Target, a bacterial phage tail protein: MDTTKPQEDLQNQAAANAAALASGDAREITRDVPLKRPGGDLARVLVRRPNAGALRGLSLVELLHMNVTALQTLLPRVTEPMLHKAEVLQLDPADLVTLGTEVASFLVPKAQREQFPSA

Starting minibinder: SMNIKDLLLEFAKKYHEELYEKLKKAKTDREMYEAFQSVEPPKDSPKDERAFYKIARLLGFLSVIFPNDQ

The predicted pose of the binder on its target:
């Protein structure tokens, strides 16, 4: 197989991420407690809108109620860089709430979200 | 496994004693929403203030979506 595809795949992924952010199908989250990784701390994560494949085997009711096992399963499927299941278990509770709230916001129609302003 | 109430109790335990006590008694999403509406956000930590408002918004959504079974 041609080995030139890794650089092209990174460029394609970056373009896809930018398009998703522009269209509102992804959101960038800065975590309050960065995860420690080789090569530096991970503080910023892009969360993509879940598609049917990402939601396979998951309860929407549990996701809306931020069930930790459901989030642990979903977040690796929808985060860039990917959050591993073990990393989700180690998240600061405020960061887990932030990520879970963003996931839930993709699952609730916009009109209903705006009926409950935060301030 | 932990659910929204358990996570909210951990949040309130650290930052807001009055909220924690009200959440302990809450049995529905509506009651949790009302608990958040009944207290002042933690103004001494911008991080916790932001988290407070995001939680309140989500509970508002949930109380509408699941009005009697939260």
């Amino acid at each position: 197989m041609d080995t030139t595809k890794p650089q092209e795949d990174l460029q394609n992924q970056a373009a896809a991420n930018a398009a998703a952010l522009a269209s509102g199908d992804a959101r960038e989250i800065t975590r309050d407690v960065p995860l420690k990784r080789p090569g530096g701390d991970l503080a910023r994560v892009l969360v993509r809108r879940p598609n049917a494949g990402a939601l396979r085997g998951l309860s929407l009711v549990e996701l809306l109620h931020m069930n930790v096992t459901a989030l642990q399963t979903l977040l690796p499927r929808v985060t860039e860089p990917m959050l591993h299941k073990a990393e989700v278990l180690q998240l600061d509770p405020a960061d887990l709430v932030t990520l879970g709230t963003e996931v839930a916001s993709f699952l609730v129609p916009k009109a209903q979200r705006e009926q409950f302003p935060s301030a | 496994s932990m659910n929204i109430k358990d996570l909210l109790l951990e949040f309130a335990k650290k930052y807001h004693e009055e909220l924690y006590e009200k959440l302990k008694k809450a049995k529905t999403d509506r009651e949790m929403y009302e608990a958040f509406q009944s207290v002042e956000p933690p103004k001494d930590s911008p991080k916790d203030e932001r988290a407070f408002y995001k939680i309140a918004r989500l509970l508002g959504f949930l109380s509408v979506i699941f009005p009697n079974d939260q």

All structures and binding effects described here were computed, not measured.

## Variant 1: position 62

Binder leucine 62, which rested against target Leu64 and His65 from helix 4, was changed to phenylalanine. With this replacement, predicted binding came out weaker than for the starting design, which remained the reference. The variant could not be placed reliably on the target, possibly because the rigid ring was too bulky for the site.

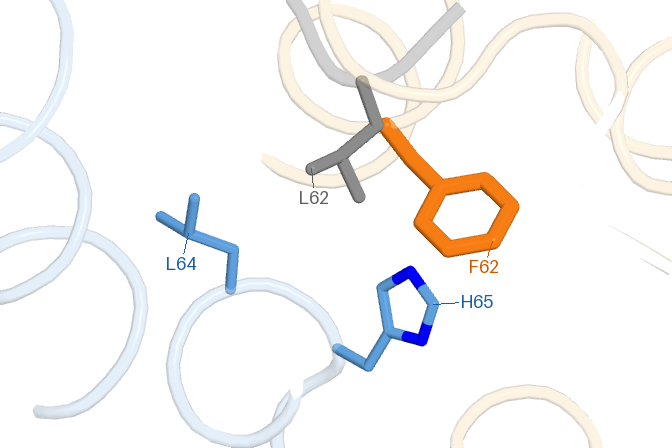
Leucine 62 to phenylalanine, with the old side chain in gray, the new one in orange, and target Leu64 and His65 in blue. Here and below, any dashes link polar atoms that lie close in one sampled model; the description keeps to bonds found in a majority of the models.

## Variant 2: position 54

Lysine 54 to proline replaced a helix 4 residue that only grazed target Thr98, Thr101 and Glu102. The variant was predicted to leave the binder less able to bind and was set aside. No dependable complex emerged. Proline lacks a backbone NH and may have disrupted the helix, besides removing a positive charge near target Glu102.

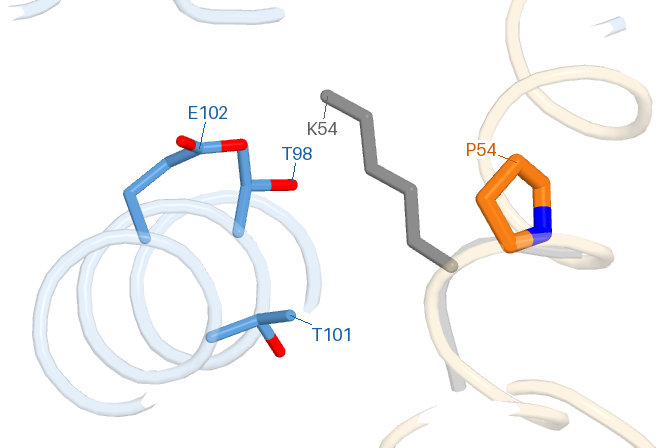
Lysine 54 to proline, beside target Thr98, Thr101 and Glu102.

## Variant 3: positions 57 and 58

Arginine 57 to phenylalanine and leucine 58 to isoleucine were combined in helix 4. The arginine had touched target Phe116 and hydrogen-bonded to Ser118, while the leucine met target Met66. When both were introduced, modelled binding weakened, and neither was kept. The binder's placement became uncertain. A lost hydrogen bond or isoleucine's branching near the backbone could have been responsible.

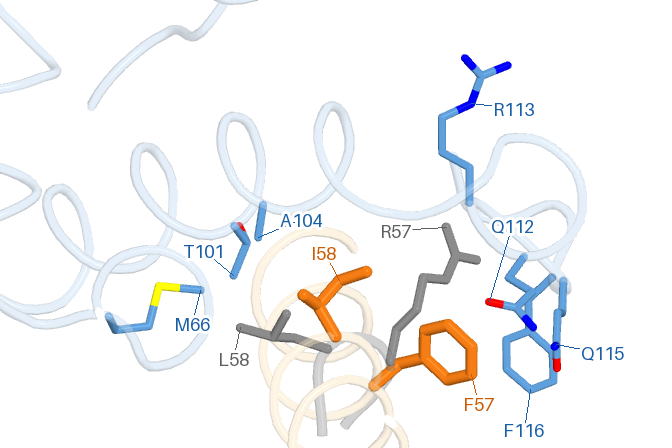
Arginine 57 to phenylalanine and leucine 58 to isoleucine, with target residues including Met66, Ala104 and Phe116.

## Variant 4: positions 1 and 2

Serine 1 to asparagine and methionine 2 to histidine altered the binder's N-terminal loop. The serine had hydrogen-bonded to target Asn67, and the methionine had held target Val68 through packing and a backbone hydrogen bond. Following these replacements, the binder was expected to bind about as tightly as the reference, which was retained.

Binder His2 still lay against Val68, but both hydrogen bonds disappeared, suggesting they were dispensable. Binder Leu58 also traded target Met66 for Ala104, and binder Ile65 left target Val108.

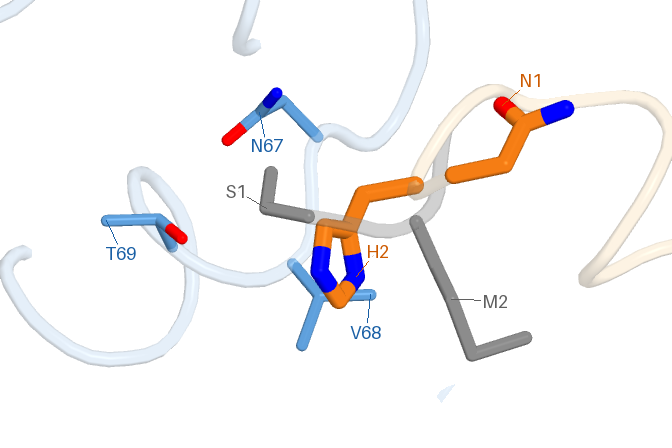
Serine 1 to asparagine and methionine 2 to histidine, near target Asn67, Val68 and Thr69.

## Variant 5: position 64

Valine 64 to phenylalanine enlarged a helix 4 side chain that leaned on target Phe116. With this replacement, computed binding came out weaker, and valine stayed. The modelled complex was unreliable, so crowding between the two rings was only a possible explanation.

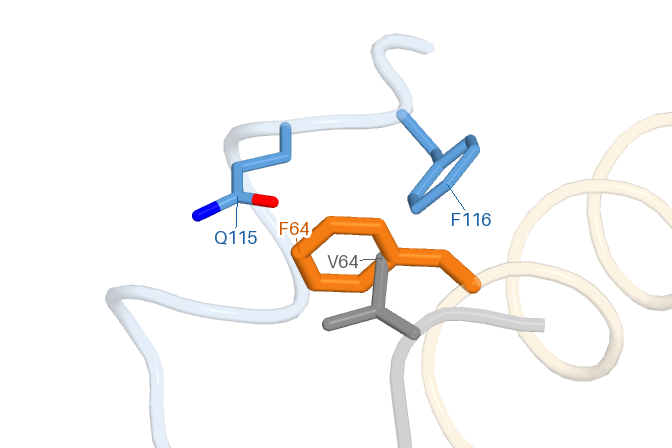
Valine 64 to phenylalanine, beside target Gln115 and Phe116.

## Variant 6: position 60

Glycine 60 to serine added a side chain where helix 4 just brushed target Phe116. The variant was predicted to be less able to bind and was dropped. It had no well-defined position on the target. The helix may have passed too close to Phe116 to admit even a small polar group.

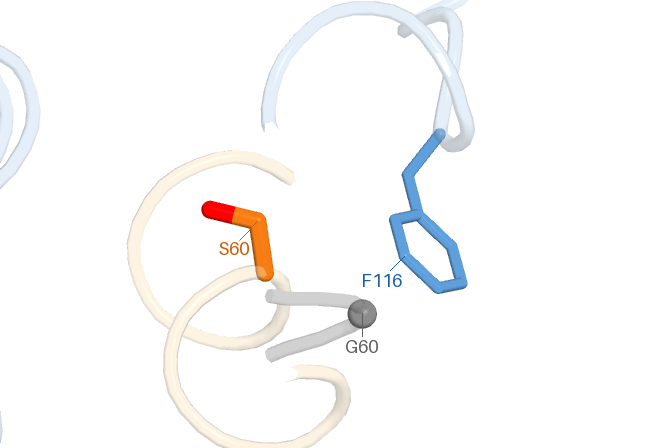
Glycine 60 to serine near target Phe116, with the variant laid onto the reference's pose.

## Variant 7: position 61

Phenylalanine 61 to methionine changed a helix 4 residue seated among target Val108, Gln112, Arg113 and Phe116. Once it was introduced, predicted binding improved greatly, and the variant became the reference.

Methionine kept the same partners, while binder Leu58 gained contact with target Ala104 and binder Ile65 with target Gln112. A slimmer, flexible chain probably filled the site while letting neighbouring parts of the helix settle against the target.

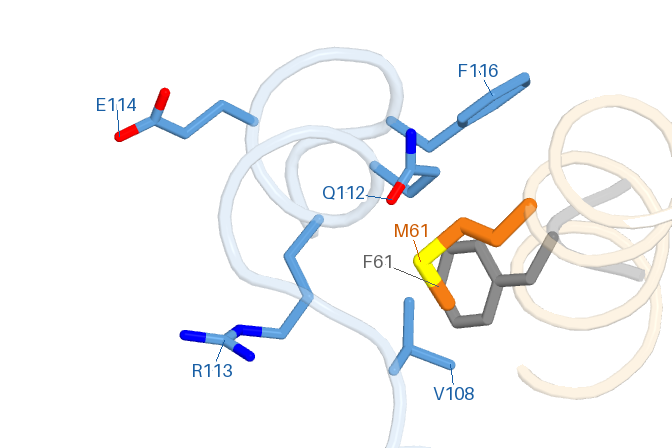
Phenylalanine 61 to methionine, among target Val108, Gln112, Arg113 and Phe116.

## Variant 8: position 54

Lysine 54 to methionine replaced a binder residue that, in the new reference, formed a salt bridge with target Glu102. Following this replacement, the binder was expected to bind far less tightly, so lysine was kept. No trustworthy bound structure was obtained. Methionine has a similar reach and suits helices, which pointed to the missing charge as the likely cause, a loss shared by the earlier proline variant.

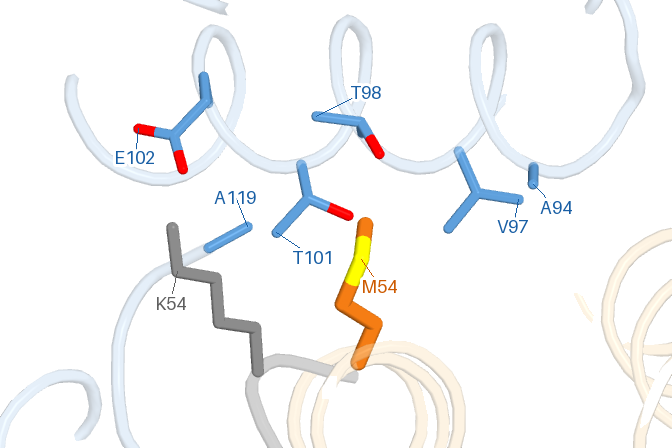
Lysine 54 to methionine, with target residues including Thr98, Thr101 and Glu102.

## Variant 9: positions 29 and 55

Aspartate 29 to isoleucine in helix 3 accompanied isoleucine 55 to alanine in helix 4. The aspartate had touched and hydrogen-bonded to target His65, and binder Ile55 had pressed on target Val97. With the pair, predicted binding came out stronger, and both joined Met61 in the reference.

Both new residues made only glancing contact, Ile29 with target His65 and Ala55 with target Val97 and Thr101. However, binder Tyr15 now touched and hydrogen-bonded to target Asp92, and binder Ala51 reached target Ala94. Less bulk at position 55 may have allowed a closer approach, although neither replacement was tested alone.

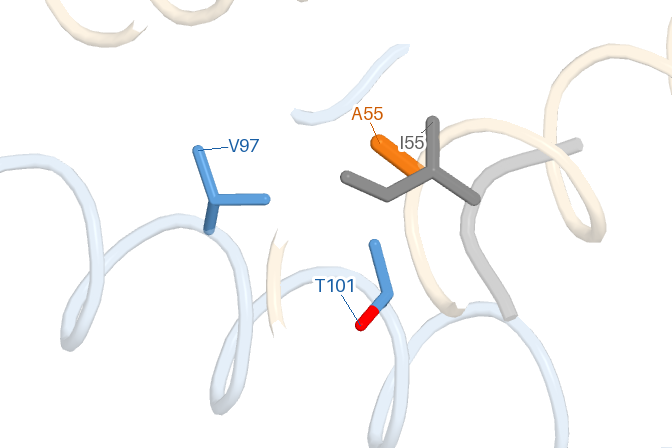
Isoleucine 55 to alanine, beside target Val97 and Thr101.

## Variant 10: position 58

Leucine 58 to methionine altered the helix 4 contact with target Met66, Thr101 and Ala104. The variant was predicted to leave the binder about as able to bind, and it was not adopted. Methionine kept Thr101 and Ala104 and exchanged Met66 for target Val108, apparently an even trade of hydrophobic contacts.

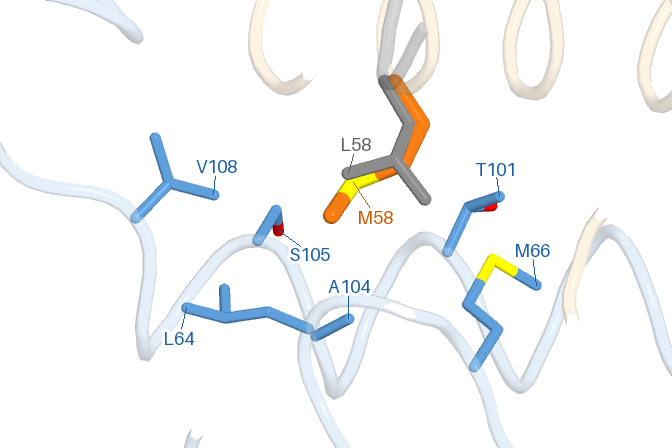
Leucine 58 to methionine, with target residues including Met66, Thr101, Ala104 and Val108.

## Variant 11: position 61

Methionine 61 to valine shortened the binder side chain spanning target Val108, Gln112, Arg113 and Phe116. When valine was introduced, computed binding weakened, and methionine stayed. Valine no longer reached Arg113, and binder Ile65 lost target Val108. The site seemed to need methionine's length, and not simply something smaller than phenylalanine.

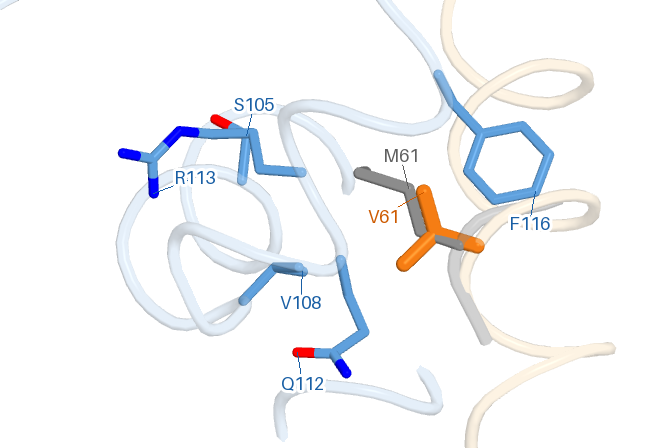
Methionine 61 to valine, among target Val108, Gln112, Arg113 and Phe116.

## Variant 12: positions 58 and 61

Leucine 58 to phenylalanine was paired with methionine 61 to leucine. Binder Leu58 had contacted target Met66, Thr101 and Ala104, and binder Met61 had contacted target Val108, Gln112, Arg113 and Phe116. Following these replacements, the binder was expected to bind less tightly, and the reference stood.

Phe58 added target Ser105, but Leu61 kept only Val108, and binder Ile65 lost target Gln112. The reduced reach at position 61 echoed the valine result, though the larger ring at 58 may also have contributed.

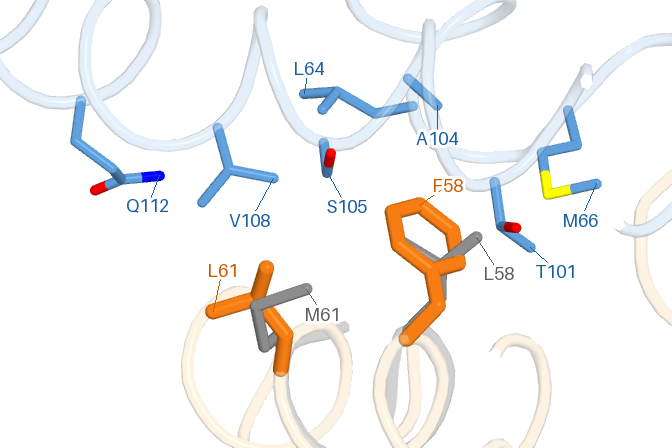
Leucine 58 to phenylalanine and methionine 61 to leucine, with target residues including Met66, Ser105 and Val108.

## Variant 13: positions 4 and 50

Isoleucine 4 to proline in helix 1 came with arginine 50 to glutamate in helix 4. The isoleucine had lain against target His65 and Met66, with a backbone hydrogen bond to His65, and the arginine had formed a salt bridge with target Asp32. With both replacements, modelled binding came out about equal to the reference, and neither was carried forward.

Pro4 kept only the packing against His65, while Glu50 paired with target Arg31 and touched Thr98. Binder Ser1 and Met2 released target Asn67 and Val68, but Met2 found target Glu62 and His65, and binder Leu8 met target Met66. The new contacts plausibly offset the losses.

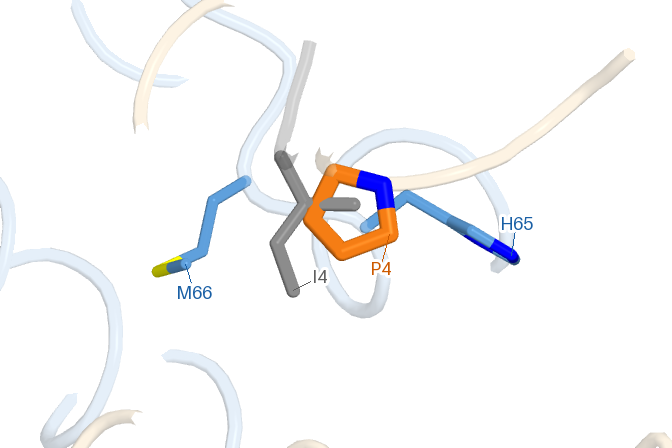
Isoleucine 4 to proline, beside target His65 and Met66.

## Variant 14: positions 62 and 66

Leucine 62 to phenylalanine was combined with phenylalanine 66 to tyrosine, in the loop after helix 4. Both old residues had touched target Leu64, and binder Phe66 also met target His65. The variant was predicted to leave the binder far less able to bind and was discarded.

Phe62 contacted target Leu64 and Val108, and binder Met61 gained target Ser105, but Tyr66 only skimmed Leu64 and His65. Phe62 had already been unfavorable alone in the starting design, and looser packing at 66 may have added to the cost.

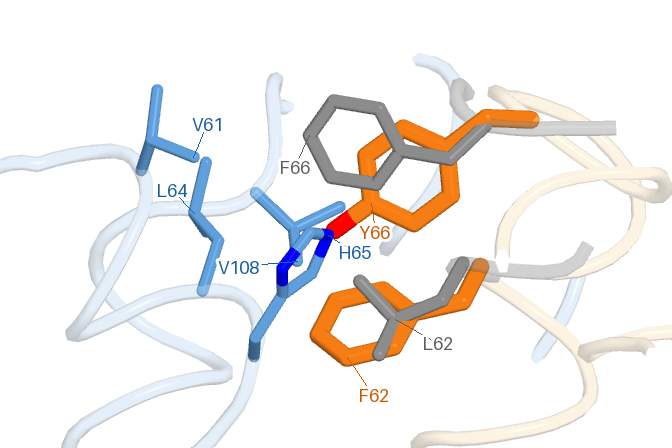
Leucine 62 to phenylalanine and phenylalanine 66 to tyrosine, near target Val61, Leu64, His65 and Val108.

## Variant 15: positions 62 and 65

Leucine 62 to aspartate and isoleucine 65 to histidine changed the end of helix 4. The leucine had rested on target Leu64, and the isoleucine on target Val108 and Gln112. When both were introduced, predicted binding weakened sharply, and the reference was unchanged. The binder could not be positioned with confidence. Putting a charge against a hydrophobic surface was a likely penalty, though the histidine's share was unknown.

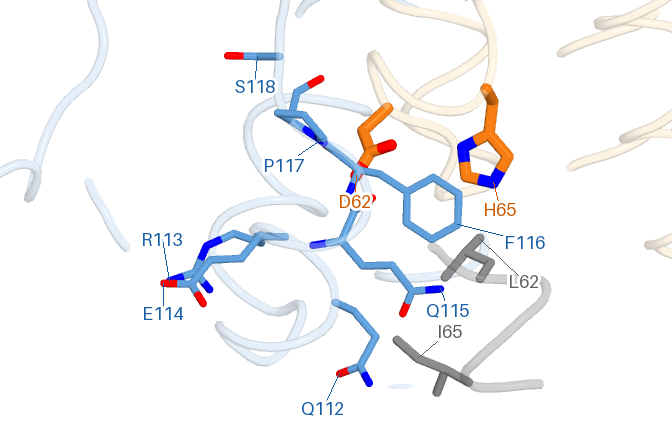
Leucine 62 to aspartate and isoleucine 65 to histidine, laid onto the reference's pose, with target Gln112 through Ser118.

## Variant 16: position 15

Tyrosine 15 to lysine replaced a helix 1 residue that touched target Asp92 and Ala94 and hydrogen-bonded to the former. Following this replacement, the binder was expected to bind about as tightly as the reference, which kept its tyrosine.

Lys15 found no stable partner, and binder Lys14 lost its salt bridge to Asp92. Binder Lys47 formed a new one with target Asp95, which may have compensated.

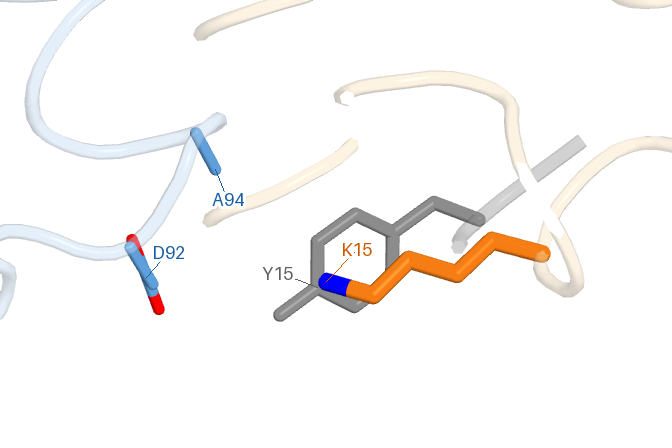
Tyrosine 15 to lysine, near target Asp92 and Ala94.

## Variant 17: position 14

Lysine 14 to arginine changed a helix 1 residue that formed a salt bridge with target Asp92. With arginine, computed binding came out about the same, and lysine was retained. The salt bridge persisted, suggesting that either positive side chain served.

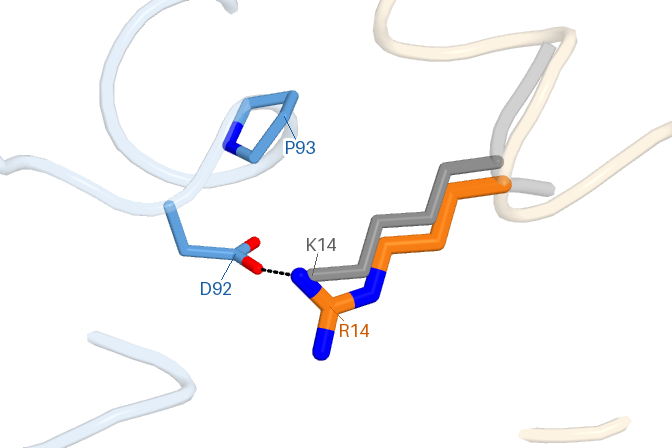
Lysine 14 to arginine, beside target Asp92 and Pro93.

## Variant 18: positions 2 and 33

Methionine 2 to serine in the N-terminal loop accompanied tyrosine 33 to leucine in helix 3. The methionine had packed and shared a backbone hydrogen bond with target Val68, while the tyrosine lay at the edge of target Phe116. The variant was predicted to be less able to bind and was not kept.

Neither new residue held a lasting target contact, and binder Ser1 lost its hydrogen bond to target Asn67. Earlier N-terminal variants had preserved some packing at position 2, so its complete loss may have mattered, but an effect of Leu33 could not be excluded.

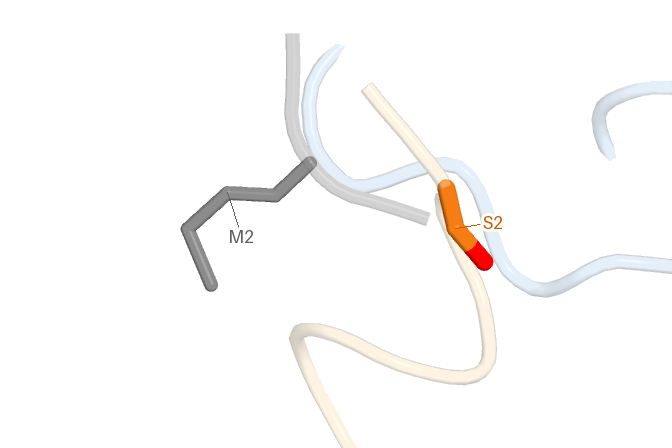
Methionine 2 to serine, with the old binder laid onto the new pose and no target residue close enough to draw.

## Final design and target preferences

The best design carried aspartate 29 to isoleucine, isoleucine 55 to alanine and phenylalanine 61 to methionine. It was predicted to bind far better than the start, with a confidently modelled interface.

Final sequence: SMNIKDLLLEFAKKYHEELYEKLKKAKTIREMYEAFQSVEPPKDSPKDERAFYKAARLLGMLSVIFPNDQ

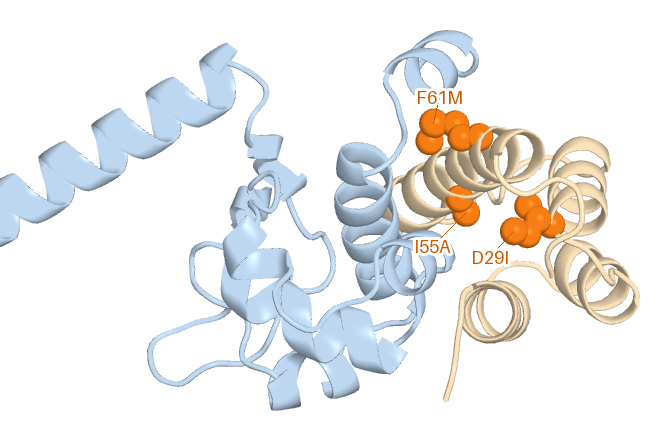
The final complex, with the target in pale blue, the binder in pale orange and the side chains that differ from the start as orange spheres.

The predictions favored a closely fitted hydrophobic face on binder helix 4. Position 61 did best with long, flexible methionine, which reached from target Val108 to Phe116. Leucine or methionine suited position 58. Binder Leu62 and Phe66 covered target Leu64, while binder Val64 and Ile65 met target Phe116 and Val108, respectively. Alanine at 55 and isoleucine at 29 were favored as a pair.

Among the charged contacts, the strongest support was for binder Lys54 opposite target Glu102. Binder Arg57 added hydrogen bonds to the target backbone at Arg113 and Phe116, though it was never replaced alone. Helix 1 appeared more tolerant, accepting arginine at 14 and lysine at 15, and the N-terminal loop seemed to prefer a side chain at position 2 large enough to pack.

The predictions argued against removing the charge at 54, placing phenylalanine at 61, 62 or 64, shortening Met61, or replacing Gly60 with serine. They also disfavored the combinations that brought more polar side chains to positions 62, 65 and 66.